# Mutational analysis of a nanobody against a tautomerase family protein

The target is a tautomerase family protein from Alphaproteobacteria.

Target sequence: MPLTSIHIRRGKSPEYHEALMEQVYLSMYEALGTPEGDKFMTITEHEASCFNNSGNHAGIERSDDTVIIQITILAGRSVDQKKALYAALAEKLGKDPGVRKEDIFVSLIECAKEDFSLGNGIAQYA

Starting nanobody, numbered sequentially along the chain: QVQLQESGGGLVQAGGSLRLSCAASRSNYAIISMNWYRQPPGMQRELVATIDVTDTINYADSVKGRFTISRDRARNTVYLQMNSLKPEDTGVYYCNAKASDYYDPGPESYWGQGTQVTVSS

All structures and effects on binding described here are computational predictions rather than measurements.

Trial 1. With R26T, D52Y, Y103F and D104Y, the modelled interface deteriorates relative to the starting design, which is the initial reference. In the reference, binder R26 in CDR1 hydrogen-bonds to the backbone of target Y29, and D52 in CDR2 lies near target D80. In CDR3, Y103 rests against target P35, L74 and Y125, while D104 has no consistent partner. The variant cannot be placed reliably, so the responsible mutation is unknown.

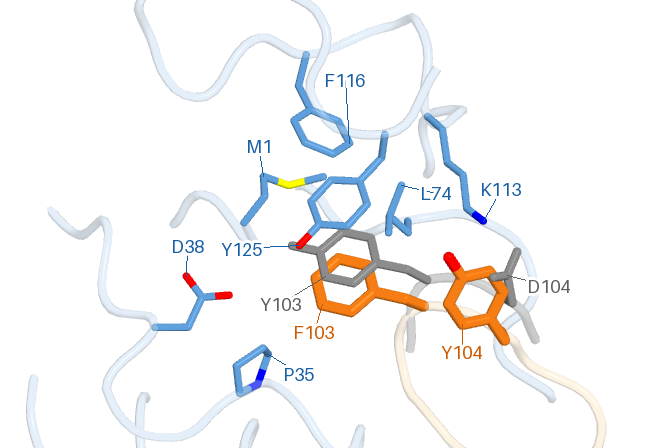
Y103F and D104Y near target P35, L74 and Y125, with old side chains in gray, new ones in orange and target residues in blue. Each close-up shows one of several predicted models, with close polar atoms joined by dashes; some don't hold up in repeat predictions, and the text doesn't count them.

Trial 2. Y102W in CDR3 leaves the modelled interface essentially unchanged. The tyrosine lies against target M1, P2, T34, L74 and R77 and hydrogen-bonds to the L74 backbone. Tryptophan bonds to the M1 backbone instead and packs against target L32, T34, P35, L74 and R77. A salt bridge between binder framework residue R73 and target E30 is lost. The site appears to accept either large aromatic ring, and tyrosine stays.

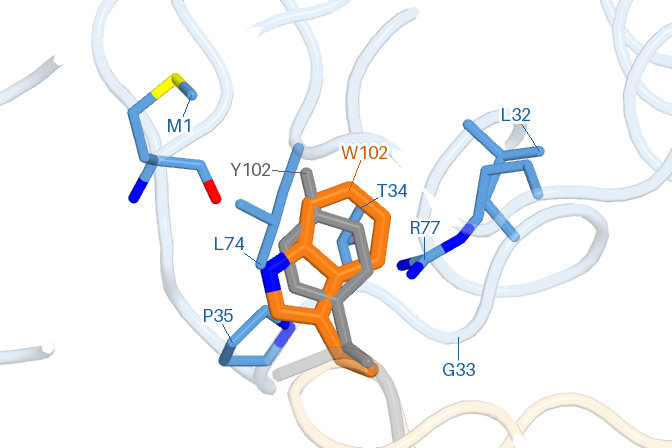
Y102W with target M1, L32, T34, L74 and R77.

Trial 3. The modelled interface improves with D52F and V53I in CDR2, and both enter the reference. Phenylalanine finds no lasting contact, but it removes a negative charge close to target D80. Isoleucine keeps valine's contacts with target D80 and A84 and also reaches A31. Elsewhere, binder I32 meets target Q81, and binder R26 loses its hydrogen bond. Reduced repulsion and fuller packing are both plausible causes, which this trial cannot separate.

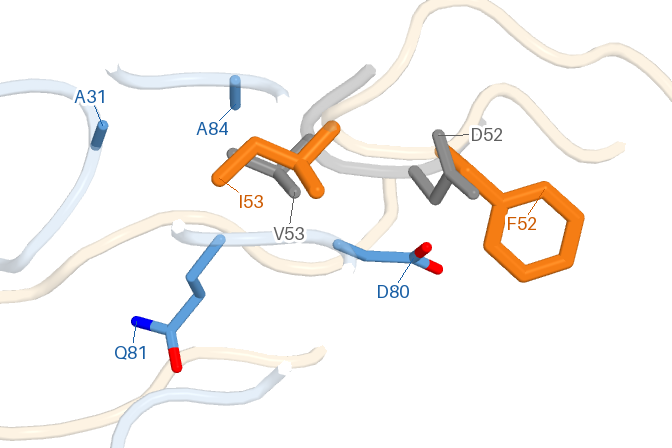
V53I and D52F with target A31, D80, Q81 and A84.

Trial 4. Y103L causes the modelled interface to deteriorate sharply. The reference tyrosine contacts target P35, L74 and Y125, and its backbone hydrogen-bonds to target K113. With leucine, no dependable binding arrangement emerges. This single mutation suggests that hydrophobicity alone is insufficient here, perhaps because a short, branched side chain cannot span the surface that tyrosine covers.

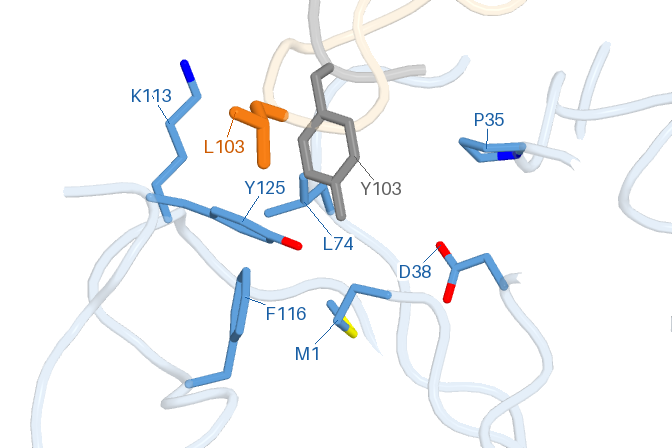
Y103L with target P35, L74, K113 and Y125.

Trial 5. N28G in CDR1 improves the modelled interface and is carried forward. Asparagine lies against target P35 and hydrogen-bonds to the backbone of target E36, whereas glycine only grazes target Y29, G33, T34 and P35. These lighter contacts do not explain the gain. Glycine permits backbone angles that other residues disfavor, which may help the loop settle.

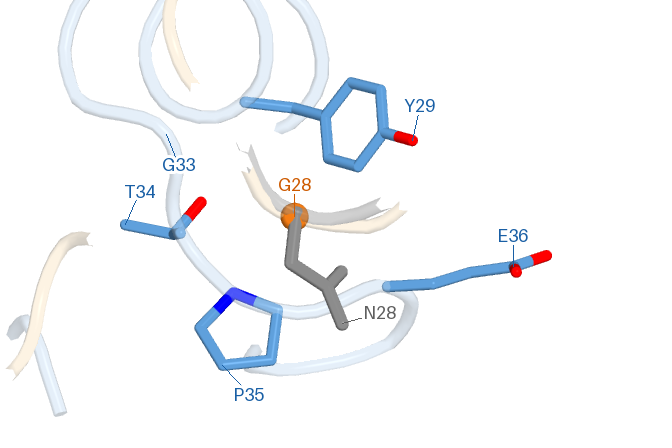
N28G with target Y29, G33, T34, P35 and E36.

Trial 6. After S100N in CDR3, the modelled interface is about the same, and the reference stands. Serine only brushes target G33 and Q81, while the longer asparagine forms a hydrogen bond to Q81. The new bond may do little more than repay the cost of taking two polar groups out of water.

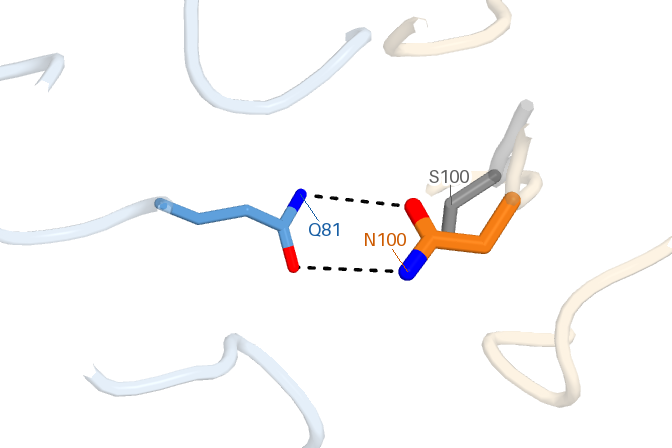
S100N with target Q81.

Trial 7. Together, T54I in CDR2 and D101T in CDR3 improve the modelled interface, and both are retained. Isoleucine packs against target D80, as threonine did. Binder T101 keeps the aspartate's faint contact with target R77 and also skims target L32 and G33. The clearer changes are in neighboring residues: binder Y102 gains a main-chain hydrogen bond with target G33, and binder P105 meets target R77. CDR3 may therefore be better seated, although neither mutation can be credited alone.

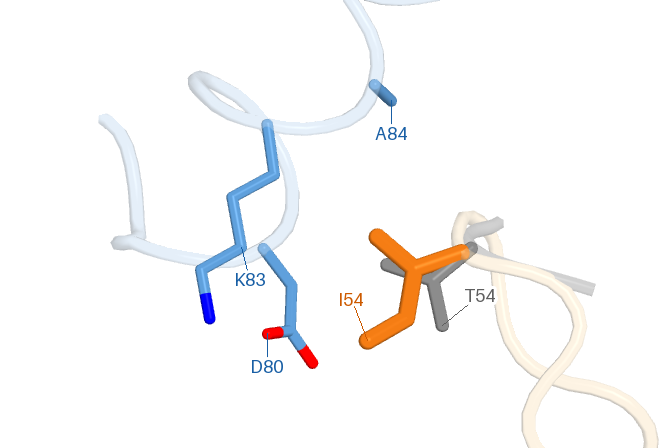
T54I with target D80, K83 and A84.

Trial 8. When the binder carries Y29F and Y103V, the modelled interface deteriorates. Binder position 29, in CDR1, stays in marginal contact with target Y29 and G33. Valine at 103 keeps only target Y125, giving up the packing against P35 and L74 and the hydrogen bonds with M1 and K113. That loss is the likelier cause, and new bonds from binder R26 to target Y29 and E30 do not make up for it.

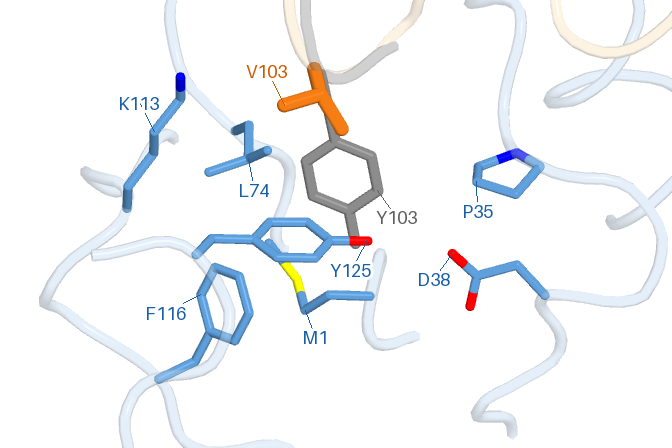
Y103V with target M1, P35, L74, K113 and Y125.

Trial 9. The modelled interface deteriorates with I54E. Both side chains lie against target D80, but glutamate brings a negative charge up to that aspartate. Binder P105 also loses contact with target R77. Repulsion is the probable explanation, consistent with the improvement that accompanies removal of binder D52 in trial 3.

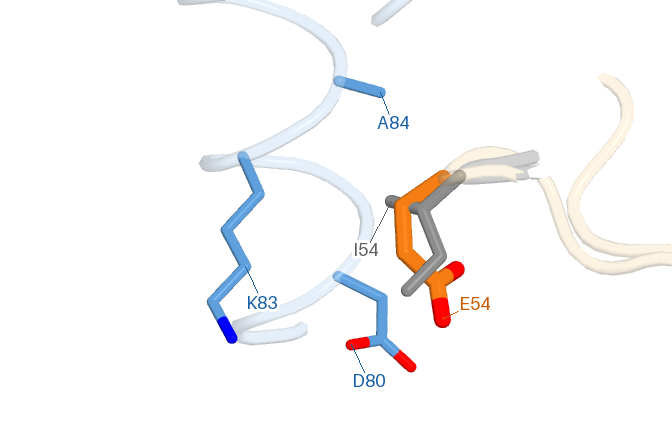
I54E with target D80, K83 and A84.

Trial 10. Combining R26K, G28L, I53L and I54T makes the modelled interface deteriorate severely. In the reference, binder R26 makes only slight contact, the G28 backbone bonds to target Y29, and binder I53 and I54 cover target D80, with I53 also reaching A84. The variant has no reliable placement. It alters three positions changed in earlier improvements, so lost loop flexibility and poorer CDR2 packing are both possible.

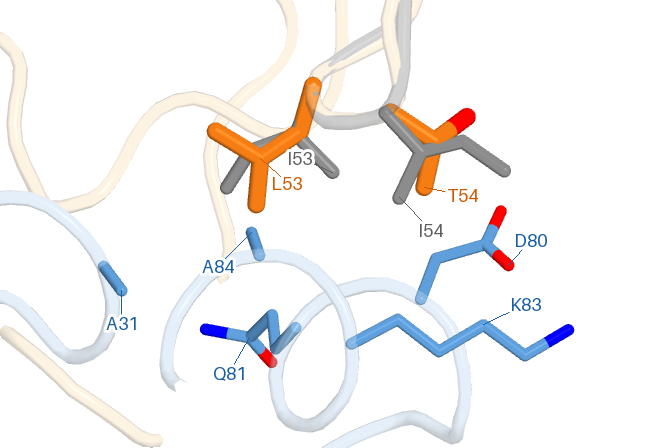
I53L and I54T, superimposed on the reference pose, with target A31, D80 and A84.

Trial 11. With Y102S alone, the modelled interface deteriorates markedly. Serine still makes backbone hydrogen bonds, to target L32, G33 and R77. However, the ring's packing against target M1, P2, L32, T34, L74 and R77 disappears, as does the bond to the L74 backbone. New contacts from binder G28, A30 and I54 fail to compensate. Given that tryptophan is tolerated, the position appears to need aromatic bulk.

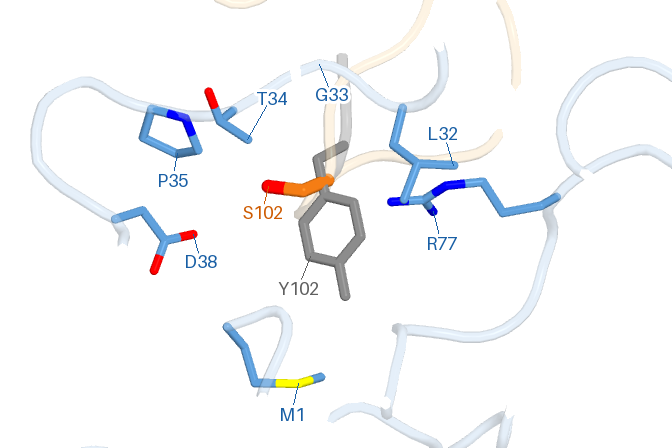
Y102S with target M1, L32, G33, T34 and R77.

Trial 12. I54N and Y102R are introduced together, and the modelled interface deteriorates steeply. Asparagine replaces the nonpolar contact with target D80, and arginine replaces the ring lying among target M1, L32, L74 and R77. The new contacts cannot be determined with confidence. A flexible, positively charged side chain probably fits poorly in a partly hydrophobic site beside R77, although I54N may contribute.

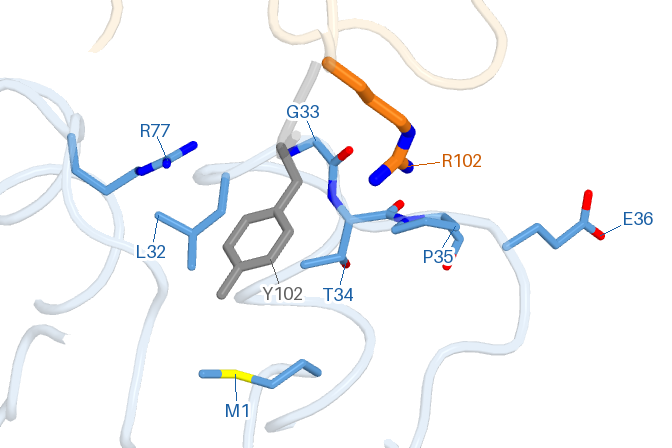
Y102R, superimposed on the reference pose, with target M1, L32, T34 and R77.

Trial 13. The CDR3 pair Y103L and P105Y produces a large deterioration in the modelled interface. Leucine retains target Y125 and the backbone bond to K113 but loses M1, P35 and L74. Tyrosine at 105 contacts target G76, where proline reaches both G76 and R77. Binder I54 gains packing against target K83 and A84 without rescuing the design. Judging from trial 4, Y103L could account for the result by itself.

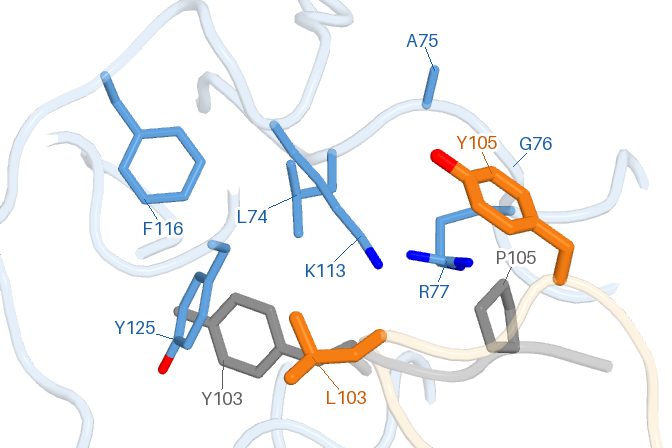
Y103L and P105Y with target L74, G76, R77, K113 and Y125.

Trial 14. The modelled interface deteriorates greatly with binder mutations Y29R and T101I. Both original residues make only glancing contacts, the tyrosine with target Y29 and G33 and the threonine with target L32, G33 and R77. The variant nevertheless has no well-defined position on the target. The contacts do not explain so large an effect, which could instead involve loop shape.

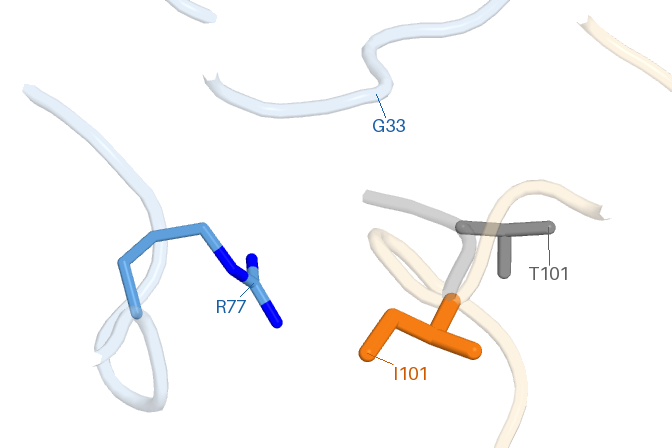
T101I with target G33 and R77.

Trial 15. With S27A, Y29G, S100G and Y103I in the binder, the modelled interface deteriorates sharply. The first three positions touch the target only lightly in the reference, whereas Y103 engages target M1, P35, L74, K113 and Y125. No trustworthy complex is predicted. Loss of the ring at 103 fits the leucine and valine results, and the two added glycines may also loosen the loops.

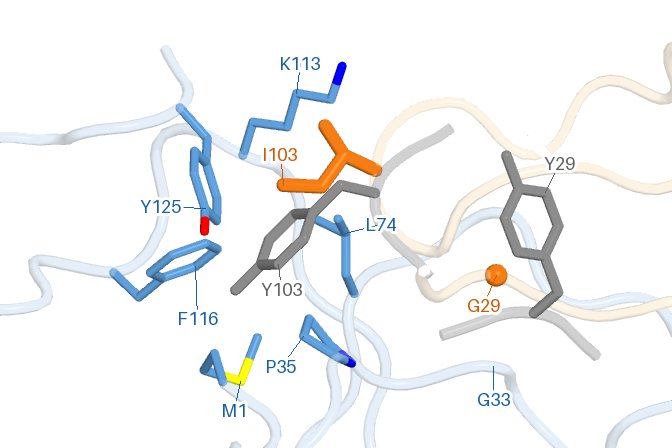
Y103I and Y29G with target M1, G33, P35, L74 and Y125.

Trial 16. Binder mutations I32L and T101G make no appreciable difference to the modelled interface and are not adopted. In CDR1, leucine rests against target Q81 just as isoleucine does. Glycine at 101 keeps only a faint contact with target R77. Binder Y102 gains target P35 while binder P105 loses target R77, changes that may roughly cancel.

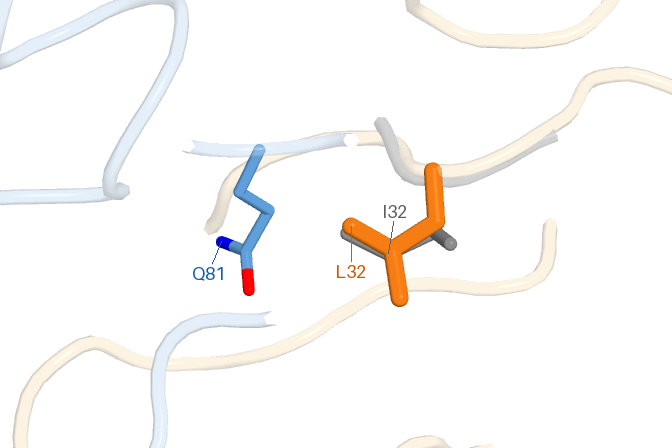
Binder I32L with target Q81.

Trial 17. The combination of I32L, S100N, P105I and G106D improves the modelled interface and becomes the reference. Binder L32 preserves the packing against target Q81, and N100 adds a hydrogen bond to the same residue. Binder I105 contacts target G76 but no longer R77, and position 106 remains without a stable partner. Binder Y102 gains a main-chain hydrogen bond with target L32. Since S100N and I32L appear earlier in neutral variants, the gain may come from P105I, G106D or the combination, possibly through a shift in CDR3.

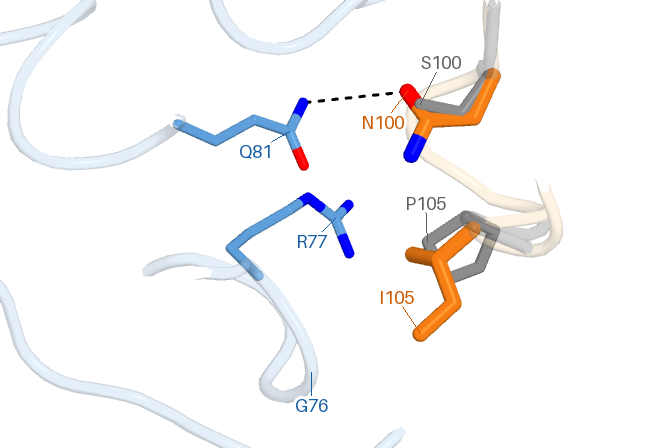
P105I and S100N with target G76, R77 and Q81.

Trial 18. Pairing Y29E with Y102R in the binder makes the modelled interface deteriorate severely. In the reference, binder Y29 only skirts target Y29, E30 and G33, while Y102 packs extensively and hydrogen-bonds with target L32, G33, L74 and R77. The variant cannot be positioned with confidence. As in trial 12, loss of the aromatic ring at 102 is the likely cause, although Y102R is never tested alone.

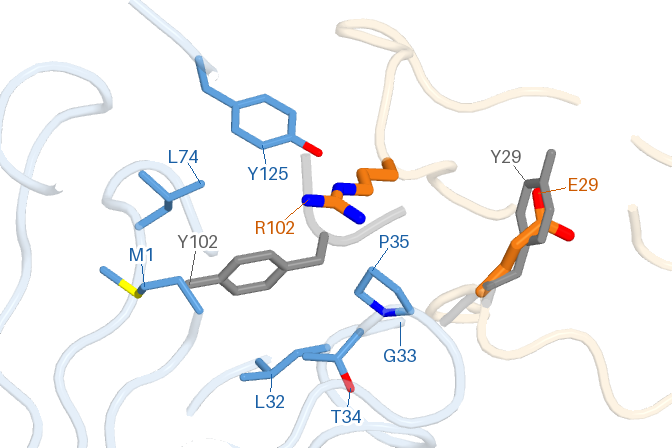
Y102R and Y29E, superimposed on the reference pose, with target M1, L32, G33 and L74.

The best design is that of trial 17, whose modelled interface is confidently predicted and greatly improved over the start. It carries N28G, I32L, D52F, V53I, T54I, S100N, D101T, P105I and G106D.

Final sequence: QVQLQESGGGLVQAGGSLRLSCAASRSGYAILSMNWYRQPPGMQRELVATIFIIDTINYADSVKGRFTISRDRARNTVYLQMNSLKPEDTGVYYCNAKANTYYDIDPESYWGQGTQVTVSS

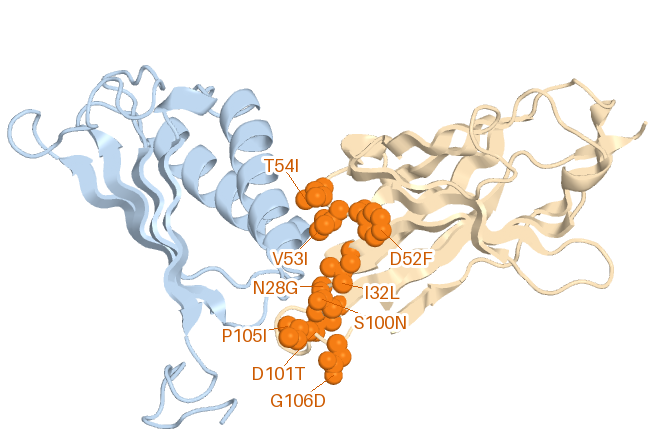
The final complex, with the target in pale blue, the binder in pale orange and side chains that differ from the start as orange spheres.

The predictions favor a binder built around two adjacent aromatic residues in CDR3. Position 102 takes tyrosine or tryptophan against the target surface around M1, L32, T34, L74 and R77, supported by backbone hydrogen bonds. Position 103 favors tyrosine, which spans target P35, L74 and Y125 and bonds with M1 and K113. Every variant that replaces it fares worse, although phenylalanine is tested only alongside other mutations.

Around this core, the predictions favor nonpolar CDR2 residues, with isoleucines at 53 and 54 against the target helix bearing D80 and A84, and glycine at binder position 28. Supporting contacts join binder A30 to target L32, binder L32 and N100 to target Q81, binder I105 to target G76, and binder R73 to target E30. The predictions argue against acidic side chains near target D80, small or charged residues at 102, and aliphatic residues at 103. Binder Y29 is also best retained, although its replacements are never tested in isolation.